# Designing a minibinder for a PadR family regulator

The target is a PadR family transcriptional regulator from a Gemmatimonadota bacterium.

Target sequence: MTRPASMKTNWFHILLAVADAPLHGYGIRQEVAERTGGTVTLWPGVLYRSLKALMELGWIRESDPPDDAPADARRRRFYAVTPSGLEALGREAGRMNAYLQAARDKGVPFRHV

Starting binder sequence: MSEDEKILEKLFEILIEEYGFDEDAADMMVEAVRLYMIEGKSPEQQPLTPEEFEKFKKVVKIYKKLKKES

Backbone model:
Amino acid sequence: MTRPASMKTNWFHILLAVADAPLHGYGIRQEVAERTGGTVTLWPGVLYRSLKALMELGWIRESDPPDDAPADARRRRFYAVTPSGLEALGREAGRMNAYLQAARDKGVPFRHV
Amino acid sequence: MSEDEKILEKLFEILIEEYGFDEDAADMMVEAVRLYMIEGKSPEQQPLTPEEFEKFKKVVKIYKKLKKES
């Protein structure tokens, strides 16, 4: 059995953005920018191609807008994580944690966030 | 809702209802306009495909007309 390949960084950010609630594309971009302090920008072409790939994998699905969605988001497509997507997200987070632990074991100091 | 958001919502509707974009394509174009025309980021940093870029140029003309009329 081979170890699964690591997830594309953009896919990780998208899955994390929708992990606890559905979002539309603008909401996803904003969540990622806010969470990363602006160091990651999901450019629209990359974002929407990634959303299509993630739906094809079955890791996200189209969702109804939340009941409290703003009027300007009402006609937009919302995306929700699926159980398979949450599992994939968790596996990638575990891989990252193992890499961080290996760096710590070798004495690499963590400098900043 | 802000004036920019009202214009972007109208752009989204026009792209679907008058120009035949599907929702994903319209959403992508509205977000590209937001980043390039409102937030001042450069689309060269994450290039659109040639087909997407030709559509984006047309969408920008529509956006500018809506902005001028508001």

Every structure and effect described here comes from computational prediction rather than measurement.

## Candidate 1

The starting design, the first incumbent, takes three substitutions: Ile16 to Met, Asp27 to Met and Glu31 to Leu. Ile16 grazes target Arg75, while Asp27 and Glu31 form salt bridges with target Arg76 and Arg29 and pack against Tyr48 and Tyr26, respectively.

Predicted affinity is lower, and the starting design stays. No reliable pose emerges. Removing acids that face arginines is a plausible cause, though the substitutions are not separated.

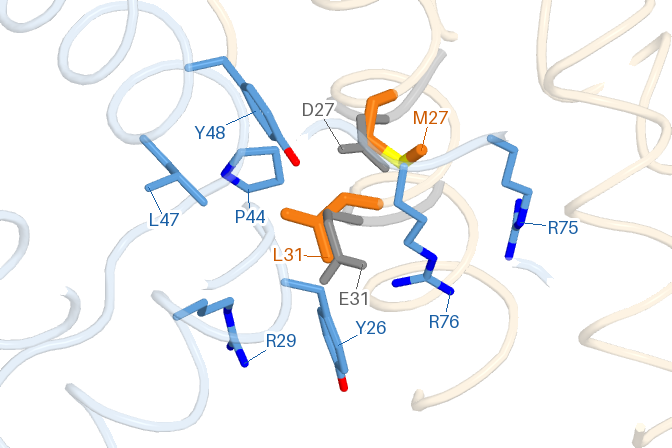
Binder Glu31 to Leu and Asp27 to Met near target Tyr26, Arg29, Tyr48 and Arg76, with old side chains gray, new ones orange and target residues blue. Throughout, dashed lines are the polar contacts of just the one model drawn; the description keeps to bonds found in a majority of the models.

## Candidate 2

Binder Phe12 changes to Leu, Asp24 to Met and Met28 to Leu. Phe12 lies against target Arg75 and Arg76, Asp24 pairs with Arg77 and hydrogen-bonds to Tyr79, and Met28 rests on Pro44, Gly45 and Tyr48.

Predicted affinity increases, making this the incumbent. Met24 packs against target Tyr48 and Lys52, Leu28 keeps its predecessor's partners, and Leu12 has no consistent contact. Nonpolar packing at 24 may outweigh the loss of several salt bridges, but the credit belongs to the set.

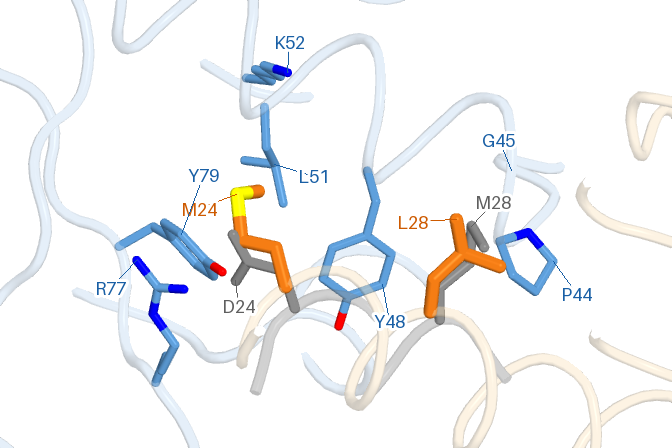
Binder Asp24 to Met and Met28 to Leu beside target Pro44, Tyr48, Lys52 and Tyr79.

## Candidate 3

Gln46, a binder loop residue resting on target Trp43, becomes Leu.

The predicted effect is strongly negative, so the incumbent stands. The complex cannot be modelled with confidence, leaving no contacts to explain why a nonpolar residue fares poorly beside a tryptophan.

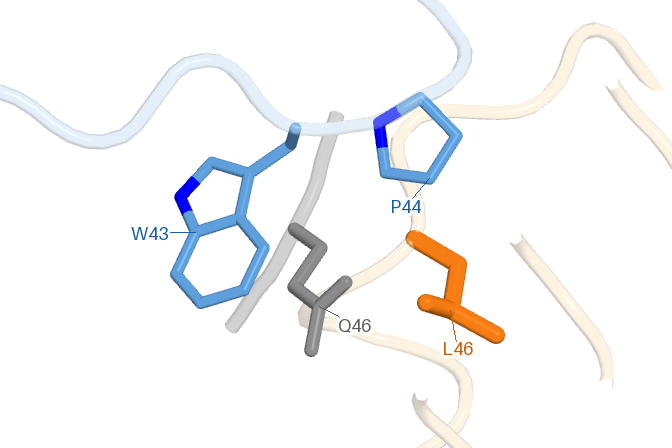
Binder Gln46 to Leu near target Trp43 and Pro44.

## Candidate 4

The substitution is Gln46 to Met, at the same binder position against target Trp43.

Predicted affinity is higher, and Met46 is carried forward. Its backbone hydrogen-bonds to the backbone of target Gly45 and Val46, near the start of a helix. Given the Leu result, hydrophobicity alone is an unlikely reason. A flexible, unbranched side chain may let the loop settle where branched Leu cannot.

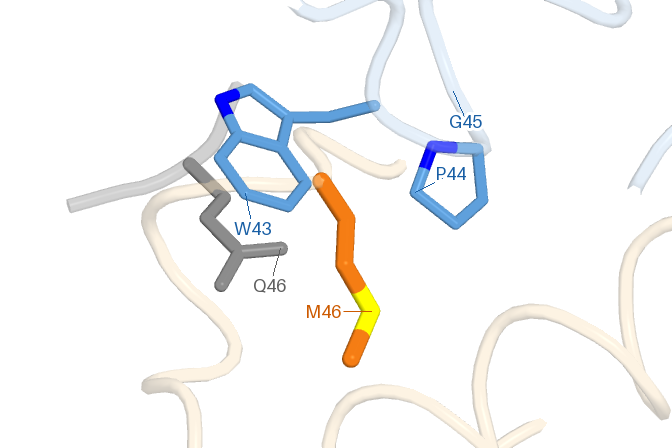
Binder Gln46 to Met with target Trp43, Pro44 and Gly45.

## Candidate 5

Met24, in the binder's second helix, changes to Trp. The methionine sits against target Tyr48, Lys52 and Tyr79.

Predicted affinity decreases sharply, and Met24 stays. Trp24 keeps those partners and also reaches target Leu51, Met55 and Arg77, while binder Asp27 gains a salt bridge with Arg77. The wider contacts do not explain the loss, though the rigid indole may be too bulky here.

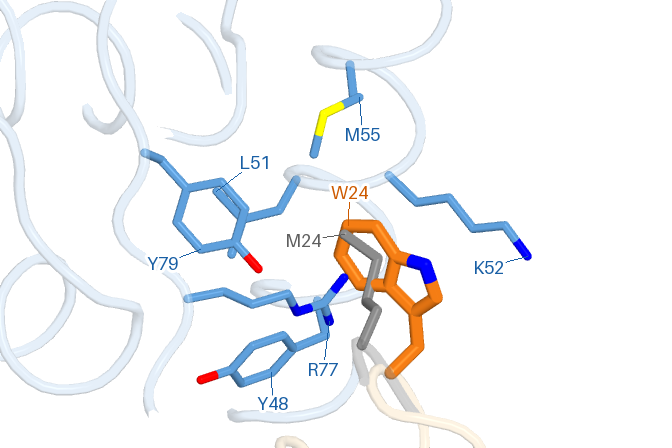
Binder Met24 to Trp among target Tyr48, Leu51, Lys52, Met55, Arg77 and Tyr79.

## Candidate 6

Binder Glu31, which packs against target Tyr26, Pro44 and Tyr48, is shortened to Asp.

The predicted effect is negative, and the incumbent is kept. Asp31 adds a hydrogen bond to target Tyr48 and a salt bridge with Arg76, but binder Met46 loses its backbone bonds to Gly45 and Val46. In this background, the local gain may come at the loop's expense.

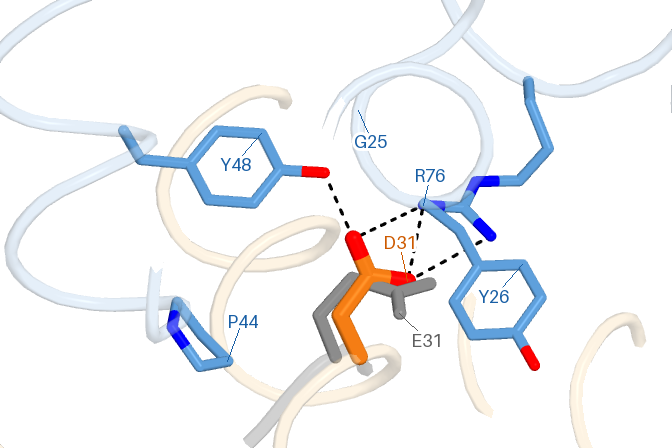
Binder Glu31 to Asp near target Tyr26, Pro44, Tyr48 and Arg76.

## Candidate 7

In the binder's third helix, Glu52 becomes Lys. The glutamate forms a salt bridge with target Arg49.

Predicted affinity is much lower, so Glu52 remains. No dependable pose is found. The reversal probably turns attraction to Arg49 into repulsion.

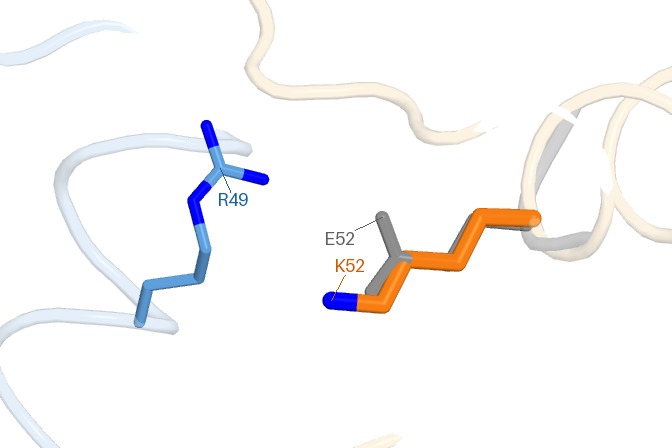
Binder Glu52 to Lys beside target Arg49, with the variant laid onto the earlier design's pose.

## Candidate 8

Ile16 to Leu alters a residue in the binder's first helix that has no consistent target contact.

Predicted affinity is essentially unchanged, and Ile16 is retained. Leu16 also stays clear of the target, so exchanging these similar side chains likely matters little.

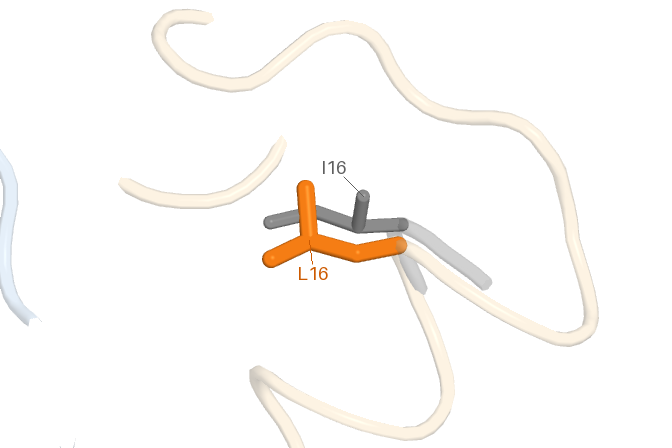
Binder Ile16 to Leu, with no target residue close enough to draw.

## Candidate 9

Binder Glu23 changes to Arg. The glutamate pairs with target Arg77 but also lies near the like-charged Glu62.

Predicted affinity decreases, leaving the incumbent in place. Arg23 forms a salt bridge with target Glu62 and hydrogen-bonds to the backbone of Arg75 and Arg76, while binder Met24 slips off Lys52. Bringing positive charge to a run of arginines may cost more than these bonds return.

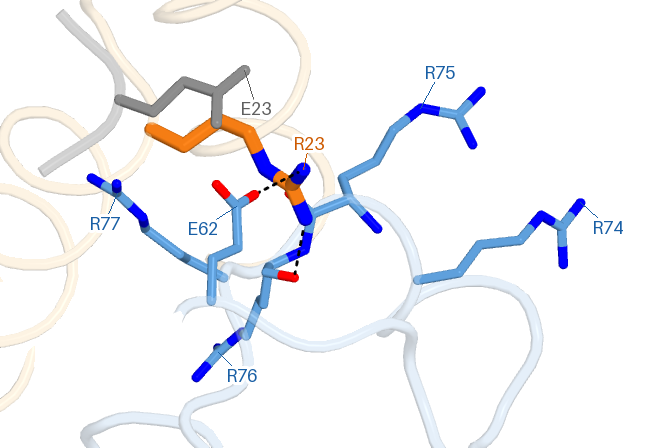
Binder Glu23 to Arg with target Glu62 and Arg74 through Arg77.

## Candidate 10

Binder Glu13, Glu17 and Glu31 each become Asp. The first two only brush target Arg75, and Glu31 lies against Tyr26, Pro44 and Tyr48.

Predicted affinity is lower, and none is adopted. Asp13 and Asp17 both pair with target Arg75, and Asp31 with Arg29. However, the binder loses the links from Glu23 to Arg77, Met24 to Lys52 and Met46 to Gly45, which may outweigh the new salt bridges.

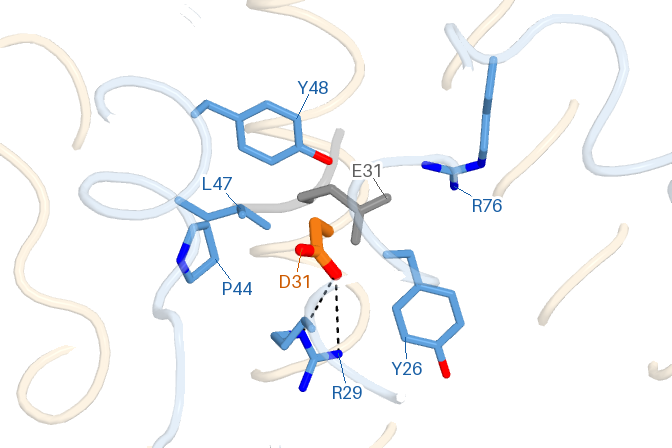
Binder Glu31 to Asp near target Tyr26, Arg29, Pro44, Tyr48 and Arg76.

## Candidate 11

Glu39, in the binder's second helix, is replaced by Arg. The original side chain makes a salt bridge with target Arg29.

The predicted effect is large and negative, so Glu39 stays. Arg39 puts a like charge beside Arg29, which now pairs with binder Glu31, and the Met46 backbone bonds disappear. Repulsion plausibly unsettles this part of the interface.

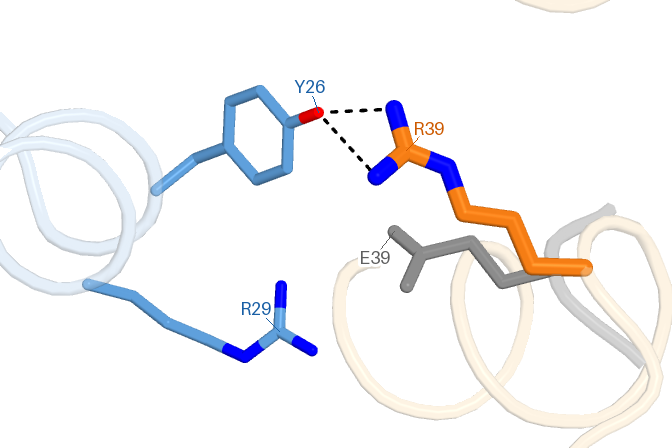
Binder Glu39 to Arg beside target Tyr26 and Arg29.

## Candidate 12

This candidate combines binder Glu17 to Asp, Glu23 to Gln and Glu31 to Asp. Glu17 grazes target Arg75, Glu23 sits between Arg77 and Glu62, and Glu31 rests on Tyr26, Pro44 and Tyr48.

Predicted affinity is higher, and all three enter the incumbent. Asp17 pairs with target Arg75, Gln23 hydrogen-bonds to that residue's backbone, and Asp31 bonds to Tyr48 and Arg76. Binder Asp27 also engages Arg76 and the Arg77 backbone. Neutral Gln23 may relieve repulsion from target Glu62 without adding positive charge. Since Asp31 alone lowers predicted affinity, the benefit appears to depend on the accompanying substitutions.

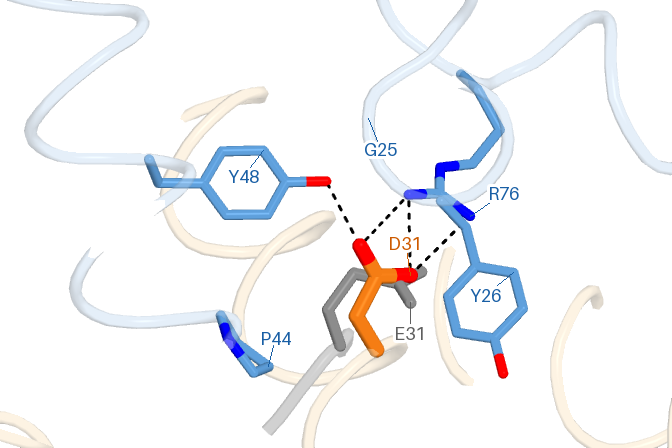
Binder Glu31 to Asp with target Gly25, Tyr26, Pro44, Tyr48 and Arg76.

## Candidate 13

Pro47 to Gly changes a binder loop residue whose backbone hydrogen-bonds to target Arg49.

The predicted effect is positive, and Gly47 joins the incumbent. The bond to Arg49 persists, while binder Glu9 and Glu13 stop packing on target Asp72 and Arg75. No new contact accounts for the gain, but glycine's flexibility may let the loop fit with less strain.

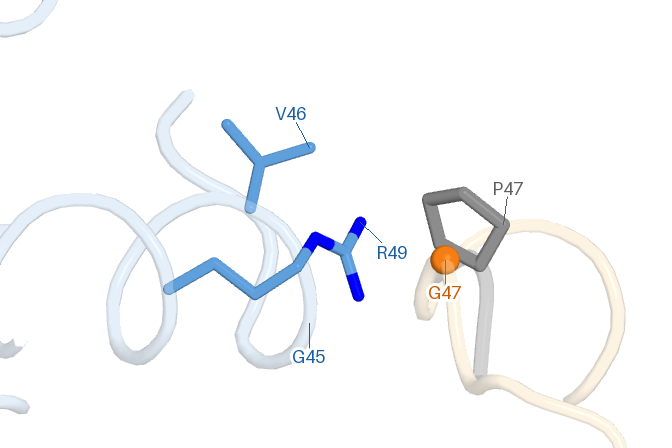
Binder Pro47 to Gly near target Gly45, Val46 and Arg49.

## Candidate 14

The binder substitutions are Gln23 to Phe, Asp27 to Ala and Met46 to Asn. Gln23 bonds to the backbone of target Arg75, Asp27 to Arg76 and the Arg77 backbone, and Met46 contacts Pro44 and Gly45.

Predicted affinity decreases steeply, and the incumbent holds. No confident placement results. Neither Phe nor Ala can supply the side-chain bonds to the arginine loop, a likely cost, although Asn46 may also contribute.

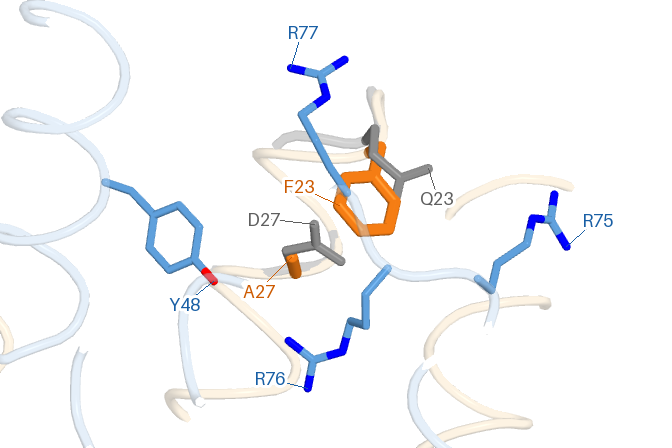
Binder Gln23 to Phe and Asp27 to Ala near target Tyr48 and Arg75 through Arg77, with the variant laid onto the earlier design's pose.

## Candidate 15

Binder Glu9 becomes Gln, Asp17 becomes Glu and Leu48 becomes Arg. Glu9 and Asp17 form salt bridges with target Arg74 and Arg75, and Leu48 lightly touches Gly45.

Predicted affinity is far lower, so the set is dropped. Gln9 merely packs on target Arg75, Glu17 has no stable partner, and Arg48 only skims Pro44 and Gly45. Losing salt bridges while adding positive charge probably suits this basic surface poorly.

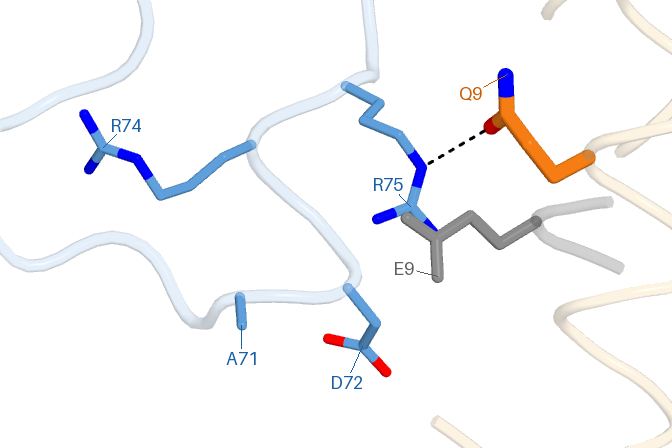
Binder Glu9 to Gln with target Ala71, Asp72, Arg74 and Arg75.

## Candidate 16

Here binder Met1 changes to Tyr, Leu28 to Trp and Leu35 to Asp. Met1 touches target Asp72, Leu28 packs on Tyr48, and Leu35 nestles among Tyr26, Arg29, Trp43 and Pro44.

The predicted effect is markedly negative, and the incumbent remains. Tyr1 makes no lasting contact, Trp28 hydrogen-bonds to the target's Pro44 backbone, and Asp35 pairs with Arg29 but leaves Tyr26. Binder Gln45 and Met46 lose packing too. Charge in a largely nonpolar niche, or bulk at 28, could be responsible.

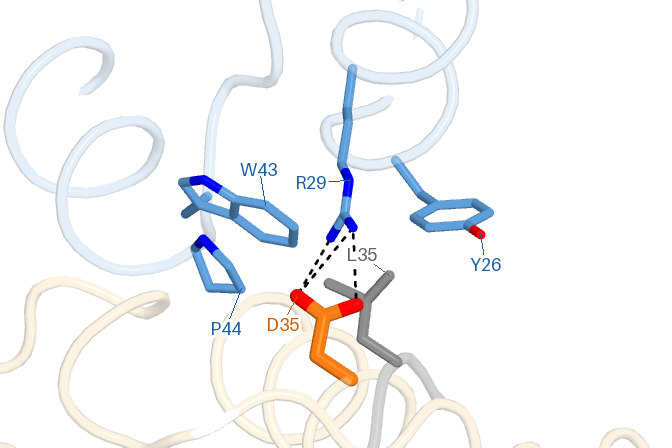
Binder Leu35 to Asp among target Tyr26, Arg29, Trp43 and Pro44.

## Candidate 17

Binder Leu28 returns to Met, Gln45 changes to Glu and Gly47 returns to Pro. These residues contact target Tyr48, Trp43 and Arg49, respectively.

Predicted affinity decreases, and the incumbent is unchanged. Met28 adds packing on target Pro44 and Glu45 stays on Trp43, but Pro47 lacks the bond to Arg49. This fits the earlier preference for Gly47 without isolating it.

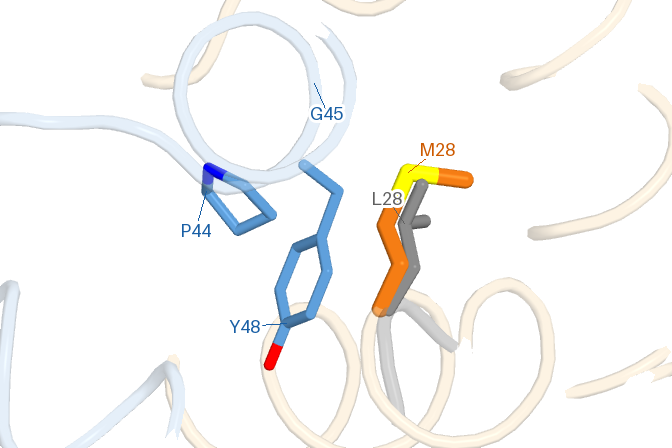
Binder Leu28 to Met beside target Pro44, Gly45 and Tyr48.

## Candidate 18

The substitutions are binder Leu12 to Gln, Met24 to Leu and Asp27 to Lys. Leu12 lies on target Arg75 and Arg76, Met24 against Tyr48, Leu51, Lys52 and Tyr79, and Asp27 pairs with Arg76.

Predicted affinity is much lower, and the incumbent is retained. The binder has no credible pose. Repulsion between Lys27 and the target's arginines is a reasonable suspect, though packing may also suffer at 12 and 24.

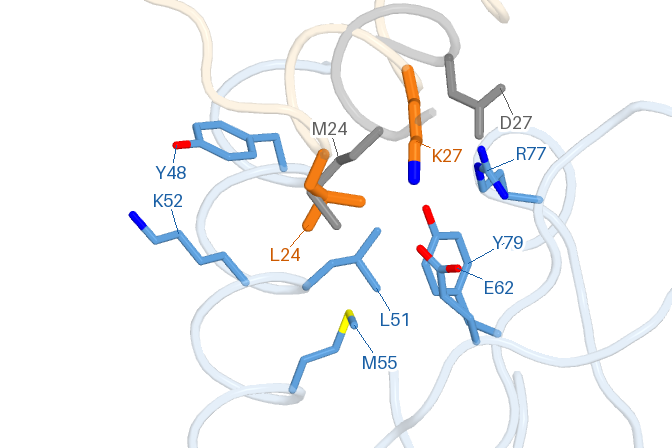
Binder Met24 to Leu and Asp27 to Lys near target Tyr48, Leu51, Lys52, Arg77 and Tyr79.

## Candidate 19

Binder Glu13 becomes Lys, Asp27 becomes Met and Asp31 becomes Tyr. Glu13 brushes target Arg74 and Arg75, while both aspartates contact Tyr48 and pair with Arg76.

The predicted effect is strongly negative, so none is kept. Lys13 brings like charge to target Arg75, and Met27 retains only packing. Tyr31 hydrogen-bonds to target Arg29 and the Leu42 backbone, while binder Leu35 loses Tyr26 and Arg29. Leaving Arg76 without its acidic partners probably contributes.

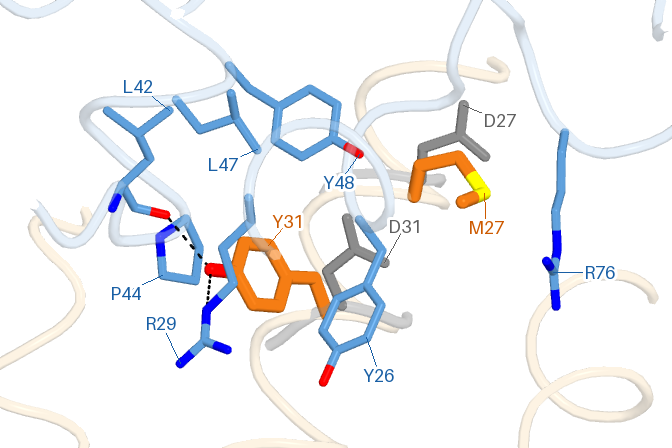
Binder Asp31 to Tyr and Asp27 to Met with target Tyr26, Arg29, Leu42, Tyr48 and Arg76.

## The final design

Candidate 13 is the best overall, with a confidently modelled interface and much higher predicted affinity than the start. It carries Leu12, Asp17, Gln23, Met24, Leu28, Asp31, Met46 and Gly47.

Final binder sequence: MSEDEKILEKLLEILIDEYGFDQMAADLMVDAVRLYMIEGKSPEQMGLTPEEFEKFKKVVKIYKKLKKES

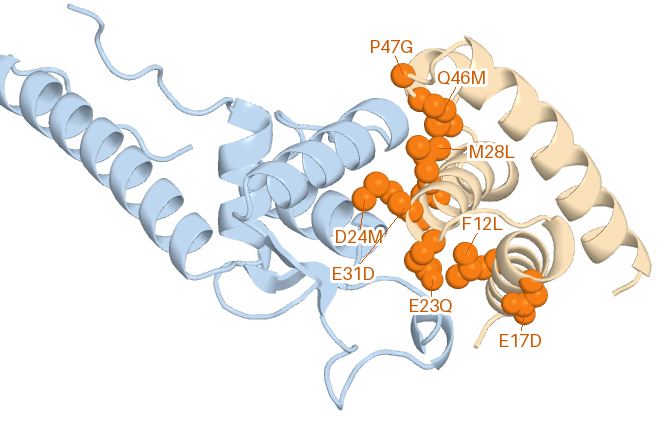
The whole final complex, with the target pale blue, the binder pale orange and side chains that differ from the start as orange spheres.

## What this target wants

The predictions favor acids facing the target's arginines: binder Glu9 at Arg74, Asp17 at Arg75, Asp27 and Asp31 at Arg76, Glu39 near Arg29, and Glu52 at Arg49. Single substitutions support the last two, while the others rest on combinations. Between target Glu62 and Arg77, neutral Gln23 belongs to the best set.

They also favor medium-sized nonpolar side chains, with binder Met24 and Leu28 around target Tyr48, and Leu35 among Tyr26, Trp43 and Pro44. The binder loop does best with flexible Met46 and Gly47, whose backbones bond to target Gly45 and Arg49.

The predictions argue against positive charge near the target's arginines, Trp at binder position 24 and Leu at 46. Extra contacts alone are a poor guide, as several candidates gain them and still have lower predicted affinity.